# Exploring a minibinder for an Actinomadura DUF1876 protein

Our target is a DUF1876 domain-containing protein from Actinomadura.

Target sequence: MKKRGAKAVETKQWSVDIYINEHGDDTGVRAVLTSSTSTKVEGFGHARRHPRDRNVPEIGDELAVGRALIDLGARLVRMADLDMEAVTRQR

Starting minibinder: MEEIFVPVNEENGGFLPFIQLTGEDLSVDLQPSRLPDGVVSVNIEVYRYIDGRFRQVAKVRELLKNGPDNLENLLKIIKEYYEKYSQ

Computed backbone of the complex, before any changes:
């Protein structure tokens, strides 16, 4: 029974606030990620309804929100890449 | 029959514009994104009208490392994608 002194699980909680602005056929979205250190990262998405797509307005919201979250995710991954590159160069 | 949309981005300052080029059965949506290192990526999604609805037929992400990130170049890119998928 060696090495049973496993550390307690540390949890972190991040939040994403999604702001949706609808105007006519356009939906603009800003997604704001907040970490425990108060650092904010933003992602943006936009969708415009095609004239032939008249199902429901909520579809534009889903597309714009999805695009904003993807943009936010891509930005986060890029930040991680740049941070790791900086650490490697310092060695 | 083709329409191009470029929103006026007055209040958000500094953000690159979302651009959409639409035909009757085709839409090309281009969303630029400024990454933390200042490089601009462009996300391009192509939709065709198939079986009663628009369906995504392509999704491409390109980096503008060697090209300008101005509106003129973005319009050139979206037009190239539109022509490619319009056959």
């Amino acid at each position: 029974m060696k090495k049973r002194g496993a550390k307690a699980v540390e949890t972190k909680q991040w939040s994403v606030d999604i702001y949706i602005n609808e105007h006519g056929d356009d939906t603009g979205v800003r997604a704001v990620l907040t970490s425990s250190t108060s650092t904010k990262v933003e992602g943006f998405g936009h969708a415009r309804r095609h004239p032939r797509d008249r199902n429901v307005p909520e579809i534009g919201d889903e597309l714009a929100v999805g695009r904003a979250l993807i943009d936010l995710g891509a930005r986060l991954v890029r930040m991680a890449d740049l941070d790791m590159e900086a650490v490697t160069r310092q060695r | 029959m083709e329409e191009i949309f470029v929103p006026v981005n007055e209040e958000n300052g500094g953000f690159l514009p979302f651009i959409q080029l639409t035909g009757e059965d085709l839409s090309v949506d281009l969303q630029p994104s400024r990454l933390p290192d200042g490089v601009v990526s462009v996300n391009i999604e192509v939709y065709r009208y198939i079986d009663g609805r628009f369906r995504q037929v392509a999704k491409v992400r390109e980096l503008l490392k060697n090209g300008p990130d101005n509106l003129e170049n973005l319009l050139k890119i979206i037009k190239e994608y539109y022509e490619k998928y319009s056959q």

Every structure and binding effect we discuss is computed, not measured.

## Round 1: F15K+G23S+E45W

We begin with F15K+G23S+E45W in the binder, which is predicted to impair binding severely. Loop residue Phe15 has no steady partner, but Gly23 makes a backbone hydrogen bond to target His50, and Glu45 forms a salt bridge with target Arg67. The variant cannot be placed reliably, so the cause is unclear. The starting design remains the current lead.

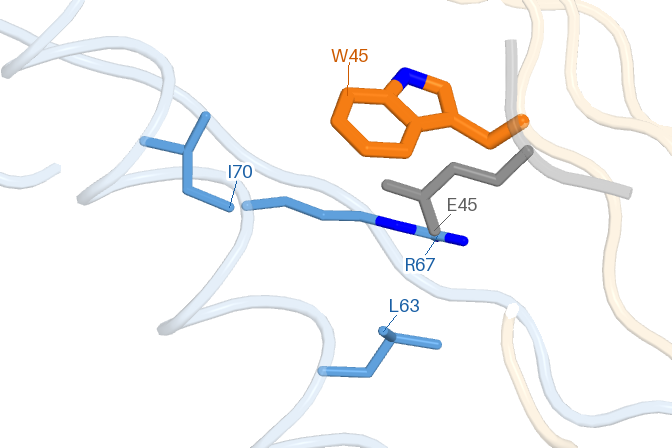
E45W overlaid near target Leu63, Arg67 and Ile70, with the old side chain gray, the new one orange and target residues blue. Only one of the repeated predictions is pictured each time, with dashes for its possible hydrogen bonds; some don't hold up in repeat predictions, and the text doesn't count them.

## Round 2: F5N+S33A+R34W

The calculation strongly disfavors F5N+S33A+R34W. In the current lead, Phe5 rests against target Asp26 and Arg48, Ser33 hydrogen-bonds to target Asp71 and Arg75, and Arg34's backbone also engages Arg75. No dependable complex emerges, perhaps because an aromatic ring and a hydroxyl disappear together.

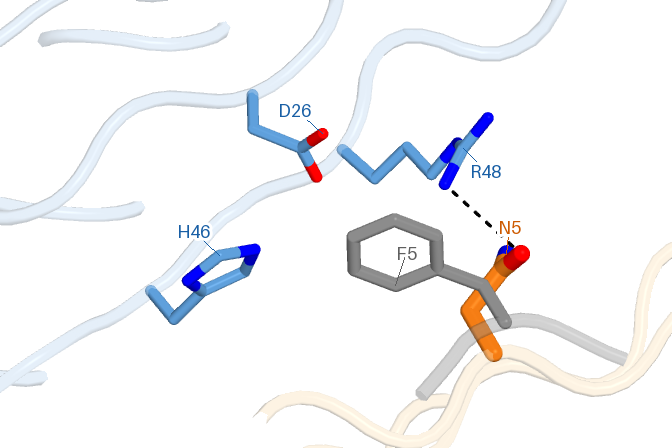
F5N beside target Asp26, His46 and Arg48.

## Round 3: E11F+G23N+Y49R

E11F+G23N+Y49R is predicted to impair binding. Phe11 gives a previously idle loop position contacts with target Tyr19, Asn21, Gly28 and Arg30, while Asn23 keeps the backbone bond to target His50.

Binder Tyr49 lies against target Arg52. Its arginine replacement reaches target His50 and Asp53, but puts positive charge beside Arg52. Binder Gln20 also loses its bond to target Arg48, and binder Phe54 leaves Arg52. These costs may outweigh the gains.

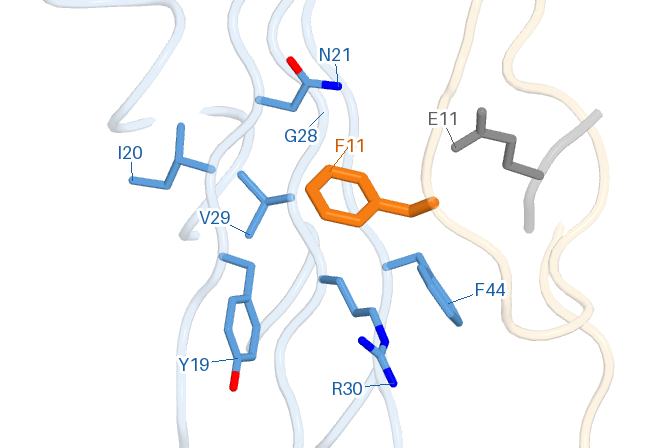
E11F overlaid among target Tyr19, Asn21, Gly28 and Arg30.

## Round 4: Q20R+D37P+F54E

With Q20R+D37P+F54E, predicted binding suffers badly. Gln20 normally hydrogen-bonds to the backbone of target Arg48, Asp37 pairs with target Arg78, and Phe54 covers target His50 and Arg52. The variant's position is uncertain, but removing an amide, a complementary charge and a ring could weaken widely separated patches.

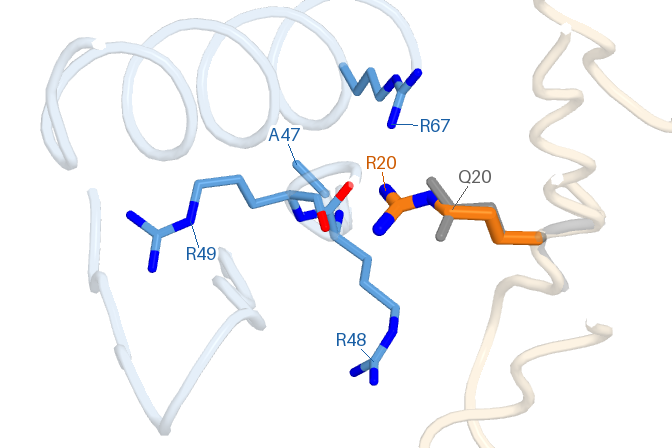
An overlay of Q20R near target Arg48, Arg49 and Arg67.

## Round 5: F18E+D25Y+Q31R

F18E+D25Y+Q31R is heavily disfavored by the calculation. It removes Phe18's ring from target His46, Asp25's charge from target Arg52, and Gln31's amide from the backbone of target Phe44 and His46. An amide can both donate and accept hydrogen bonds, whereas arginine's side chain only donates. That may matter, though we have no trustworthy structure to check.

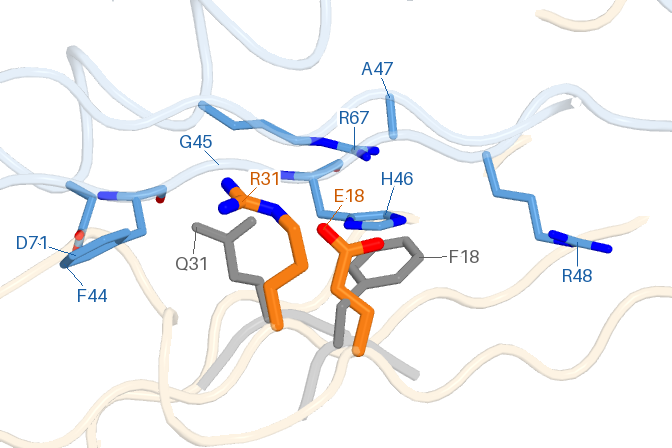
Q31R and F18E overlaid along target Phe44, Gly45, His46 and Arg48.

## Round 6: T22L+L35D+D37S

Next, T22L+L35D+D37S is predicted to impair binding sharply, and the model finds no convincing arrangement. In the current lead, Thr22 touches target His50, while Leu35 leans on target Arg78 and Asp37 pairs with its charge. Moving the acid to position 35 may sacrifice both kinds of contact with that arginine.

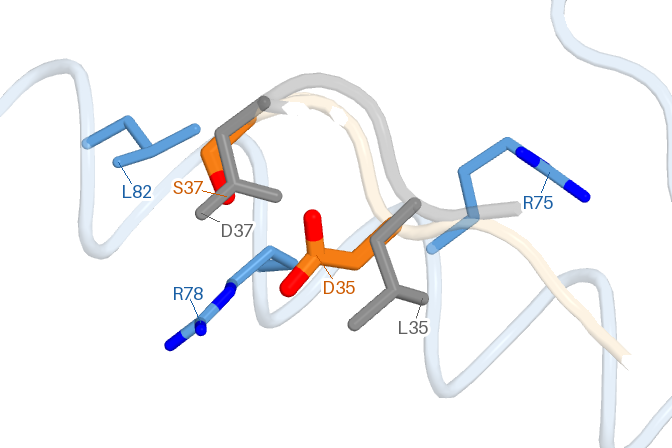
D37S and L35D overlaid near target Arg75, Arg78 and Leu82.

## Round 7: R34Q+P36E+Y49V

The calculation weighs heavily against R34Q+P36E+Y49V. Gln34 preserves the backbone bond to target Arg75, and Val49 still touches target Arg52. But where Pro36 nestles against target Arg75, Arg78 and Met79, glutamate only grazes Leu82. Binder Asp25 also loses its salt bridge to Arg52. The helical patch may suit a compact nonpolar ring better than a flexible acid.

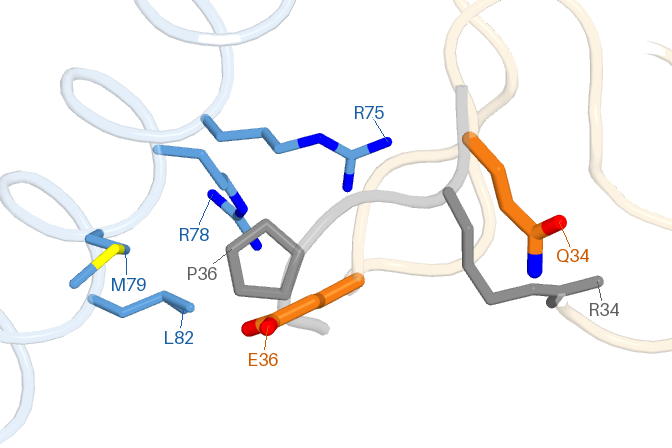
P36E and R34Q beside target Arg75, Arg78, Met79 and Leu82.

## Round 8: E45M+F54E+K59E

E45M+F54E+K59E brings a large predicted loss of binding, with no reliable placement. Lys59 only brushes target Ile70, so the likelier costs are Glu45's salt bridge to target Arg67 and Phe54's packing against target His50 and Arg52. We cannot separate them here.

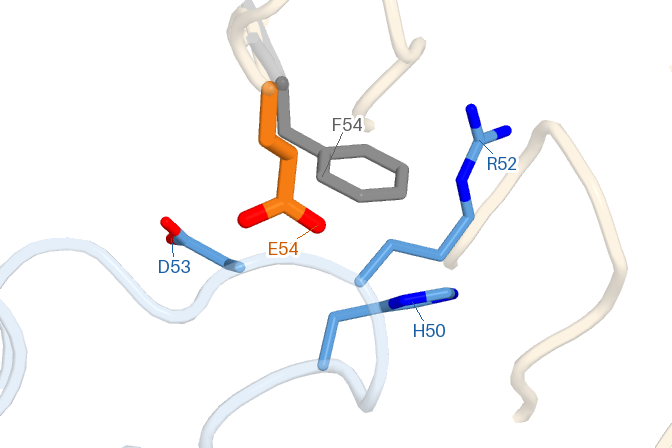
An overlay of F54E near target His50, Arg52 and Asp53.

## Round 9: F15R+P36D+Y49R

F15R+P36D+Y49R is also strongly disfavored, leaving the modelled complex unresolved. Phe15 has no steady contact to lose. However, an acid again displaces Pro36 from the target helix, and arginine again replaces the ring beside target Arg52. Either could contribute.

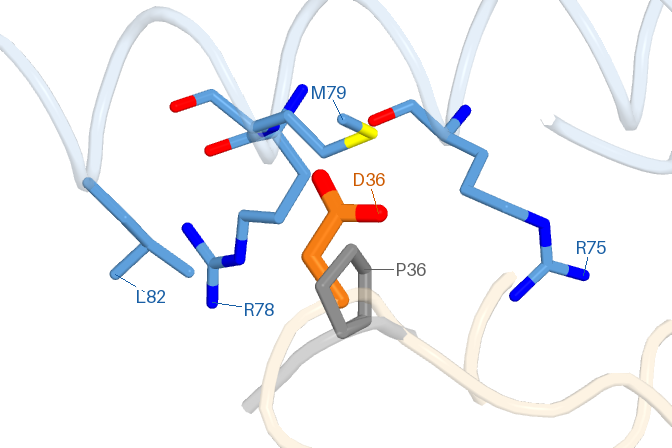
P36D overlaid near target Arg75, Arg78, Met79 and Leu82.

## Round 10: P7K+F18W+E45W

P7K+F18W+E45W is predicted to improve binding. In the first strand, Lys7 reaches target His46, where proline had no steady contact. Trp18 touches both target His46 and Arg48. Trp45 trades the salt bridge for packing against target Arg67, plausibly because a broad aromatic face suits arginine. Binder Phe54 also gains a backbone bond to target Asp53.

No replacement earns the credit alone, although E45W evidently can be tolerated despite round 1. All three carry forward in the current lead.

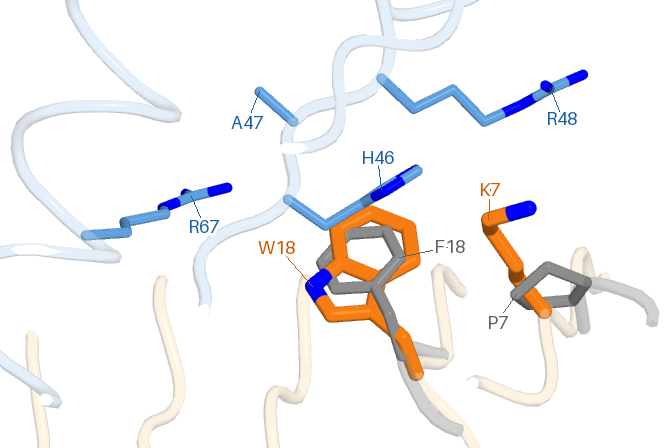
F18W and P7K beside target His46, Arg48 and Arg67.

## Round 11: K7E+R34K+Y49R

K7E+R34K+Y49R is predicted to impair binding greatly. The binder settles differently: position 7 loses target His46, position 34 loses target Arg75, and position 49 leaves target Arg52 to skim Ala86. With everything shifted, these losses could be consequences rather than causes.

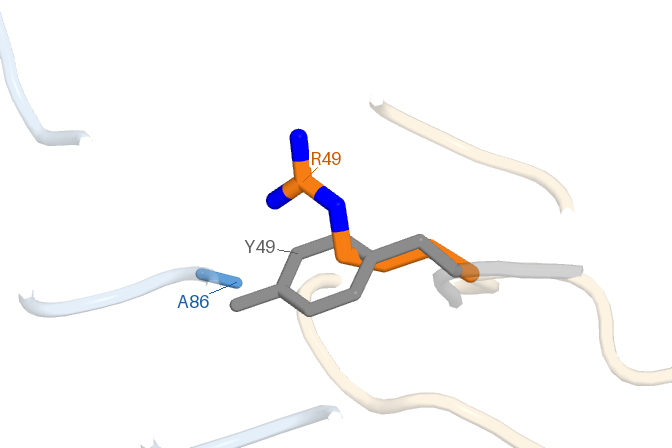
An overlay of Y49R near target Ala86.

## Round 12: Q20K+S33R+P36G

The calculation strongly disfavors Q20K+S33R+P36G. Again the binder moves. Position 20 leaves target Arg48 and lands by target Arg78, placing like charges together. Arg33 lacks serine's bond to target Asp71, and Gly36 loses proline's helix contacts. Adding positive charge may be a poor match for this arginine-rich surface.

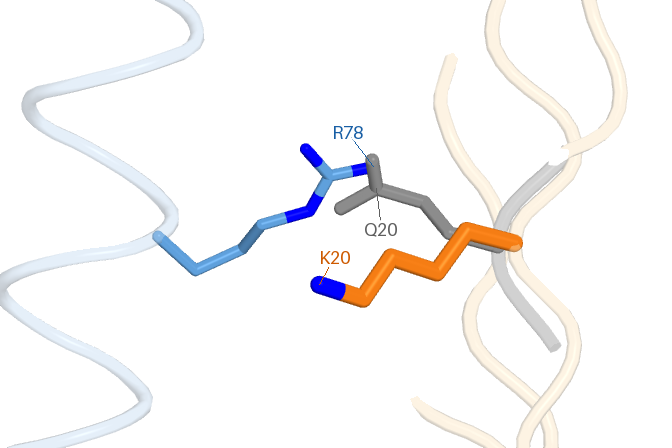
An overlay of Q20K near target Arg78.

## Round 13: Q31Y+P36W+D37E

For Q31Y+P36W+D37E, predicted binding falls steeply and no credible complex appears. Glu37 retains the charge that pairs with target Arg78, though on a longer arm. Tyr31 lacks the amide that engages the target backbone, and Trp36 may be too bulky for proline's place on the helix.

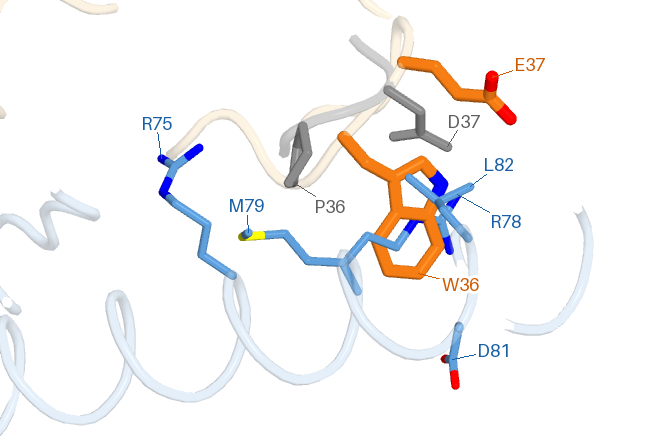
P36W and D37E overlaid near target Arg75, Arg78, Met79 and Leu82.

## Round 14: E3K+W18F+K59A

E3K+W18F+K59A is favored by the calculation. Lys3 gives up glutamate's faint contact with target Pro51, and position 59 has no steady partner before or after. The restored Phe18 touches target His46 and Arg48 just as tryptophan did, so the larger ring seems unnecessary. The contacts do not explain the gain. This variant becomes the current lead.

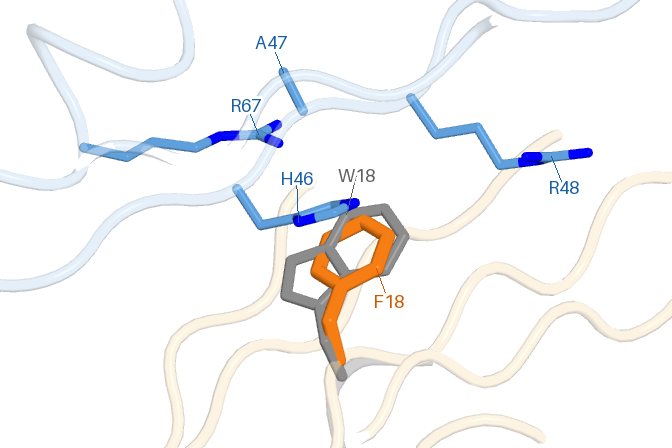
W18F beside target His46, Arg48 and Arg67.

## Round 15: K7H+D25F+S27T

K7H+D25F+S27T is predicted to impair binding substantially. In the current lead, Lys7 touches target His46, Asp25 pairs with target Arg52, and Ser27 hydrogen-bonds to target His50. Threonine retains a hydroxyl, but phenylalanine cannot form a salt bridge. That is a possible cause, though the variant's placement is too uncertain to tell.

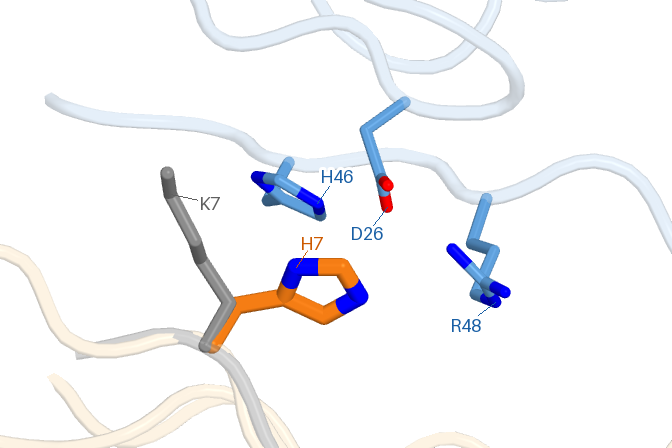
K7H overlaid near target Asp26, His46 and Arg48.

## Round 16: E11A+D25F+F54M

E11A+D25F+F54M is strongly disfavored too. The binder relocates, with Ala11 losing slight contacts to target Arg30 and Phe44, and Phe25 finding no steady partner. Position 54 abandons target His50, Arg52 and Asp53 for Leu82 and Asp83. Losing both an acid and a ring may release that target loop.

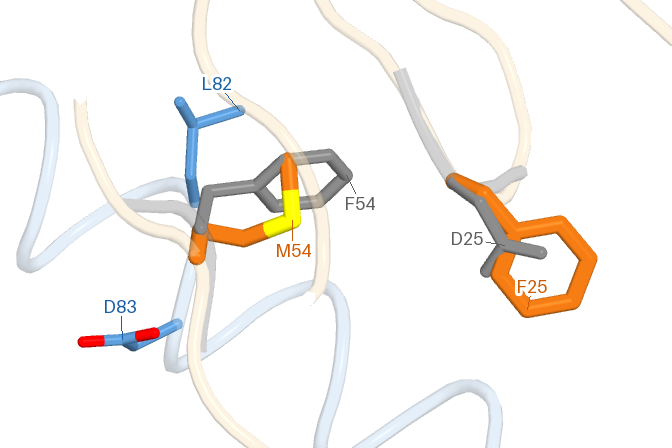
F54M and D25F overlaid near target Leu82 and Asp83.

## Round 17: Q31F+P36W+W45Q

Q31F+P36W+W45Q produces a large drop in predicted binding. Phe31 touches target Arg67 but forfeits the bonds to the backbone of target Phe44 and His46. Trp36 contacts target Arg78 and Leu82, losing Arg75 and Met79, and binder Ser33 loses Arg75 too. Gln45 hydrogen-bonds to Arg67 instead of packing against it. The new contacts apparently cannot compensate.

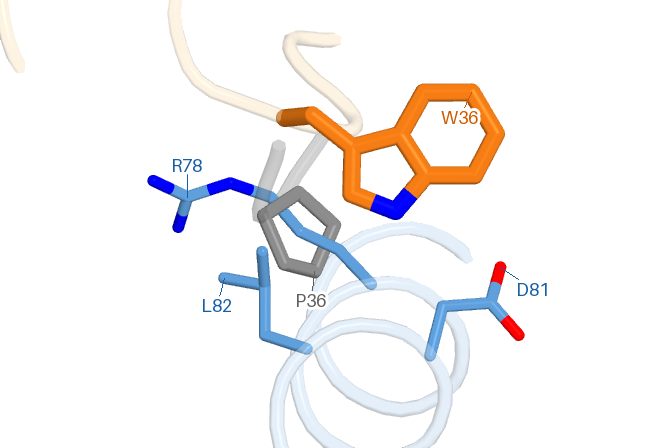
P36W overlaid near target Arg78, Asp81 and Leu82.

## What this target wants

The overall best design comes from round 14. It carries E3K+P7K+E45W+K59A, is predicted to bind better than the start, and has a confidently modelled interface.

Final sequence: MEKIFVKVNEENGGFLPFIQLTGEDLSVDLQPSRLPDGVVSVNIWVYRYIDGRFRQVAAVRELLKNGPDNLENLLKIIKEYYEKYSQ

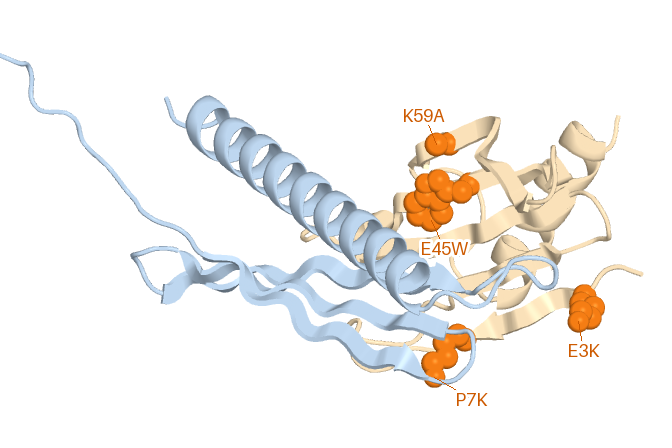
The final complex, with the target pale blue, the binder pale orange and side chains that differ from the start as orange spheres.

Because replacements always come in groups, our position-by-position lessons are inferences. Along the target's strand, the predictions favor binder amides Gln20 and Gln31 for backbone hydrogen bonds, with aromatic Phe5 and Phe18 against target Arg48, and Lys7 against target His46.

At the target's His50 to Asp53 loop, they favor an acid at binder position 25 and rings at 49 and 54. Along the target's helix, they favor the binder's small polar Ser33, nonpolar Leu35, compact Pro36 and acidic Asp37. Target Arg67 is served by binder Asp29, Tyr47 and Trp45.

The predictions discourage replacing those amides, substituting Pro36 with an acid, glycine or tryptophan, and putting positive charge beside target Arg52. Overall, they favor meeting this target's arginines with well-placed acids and rings while preserving the hydrogen bonds to its backbone.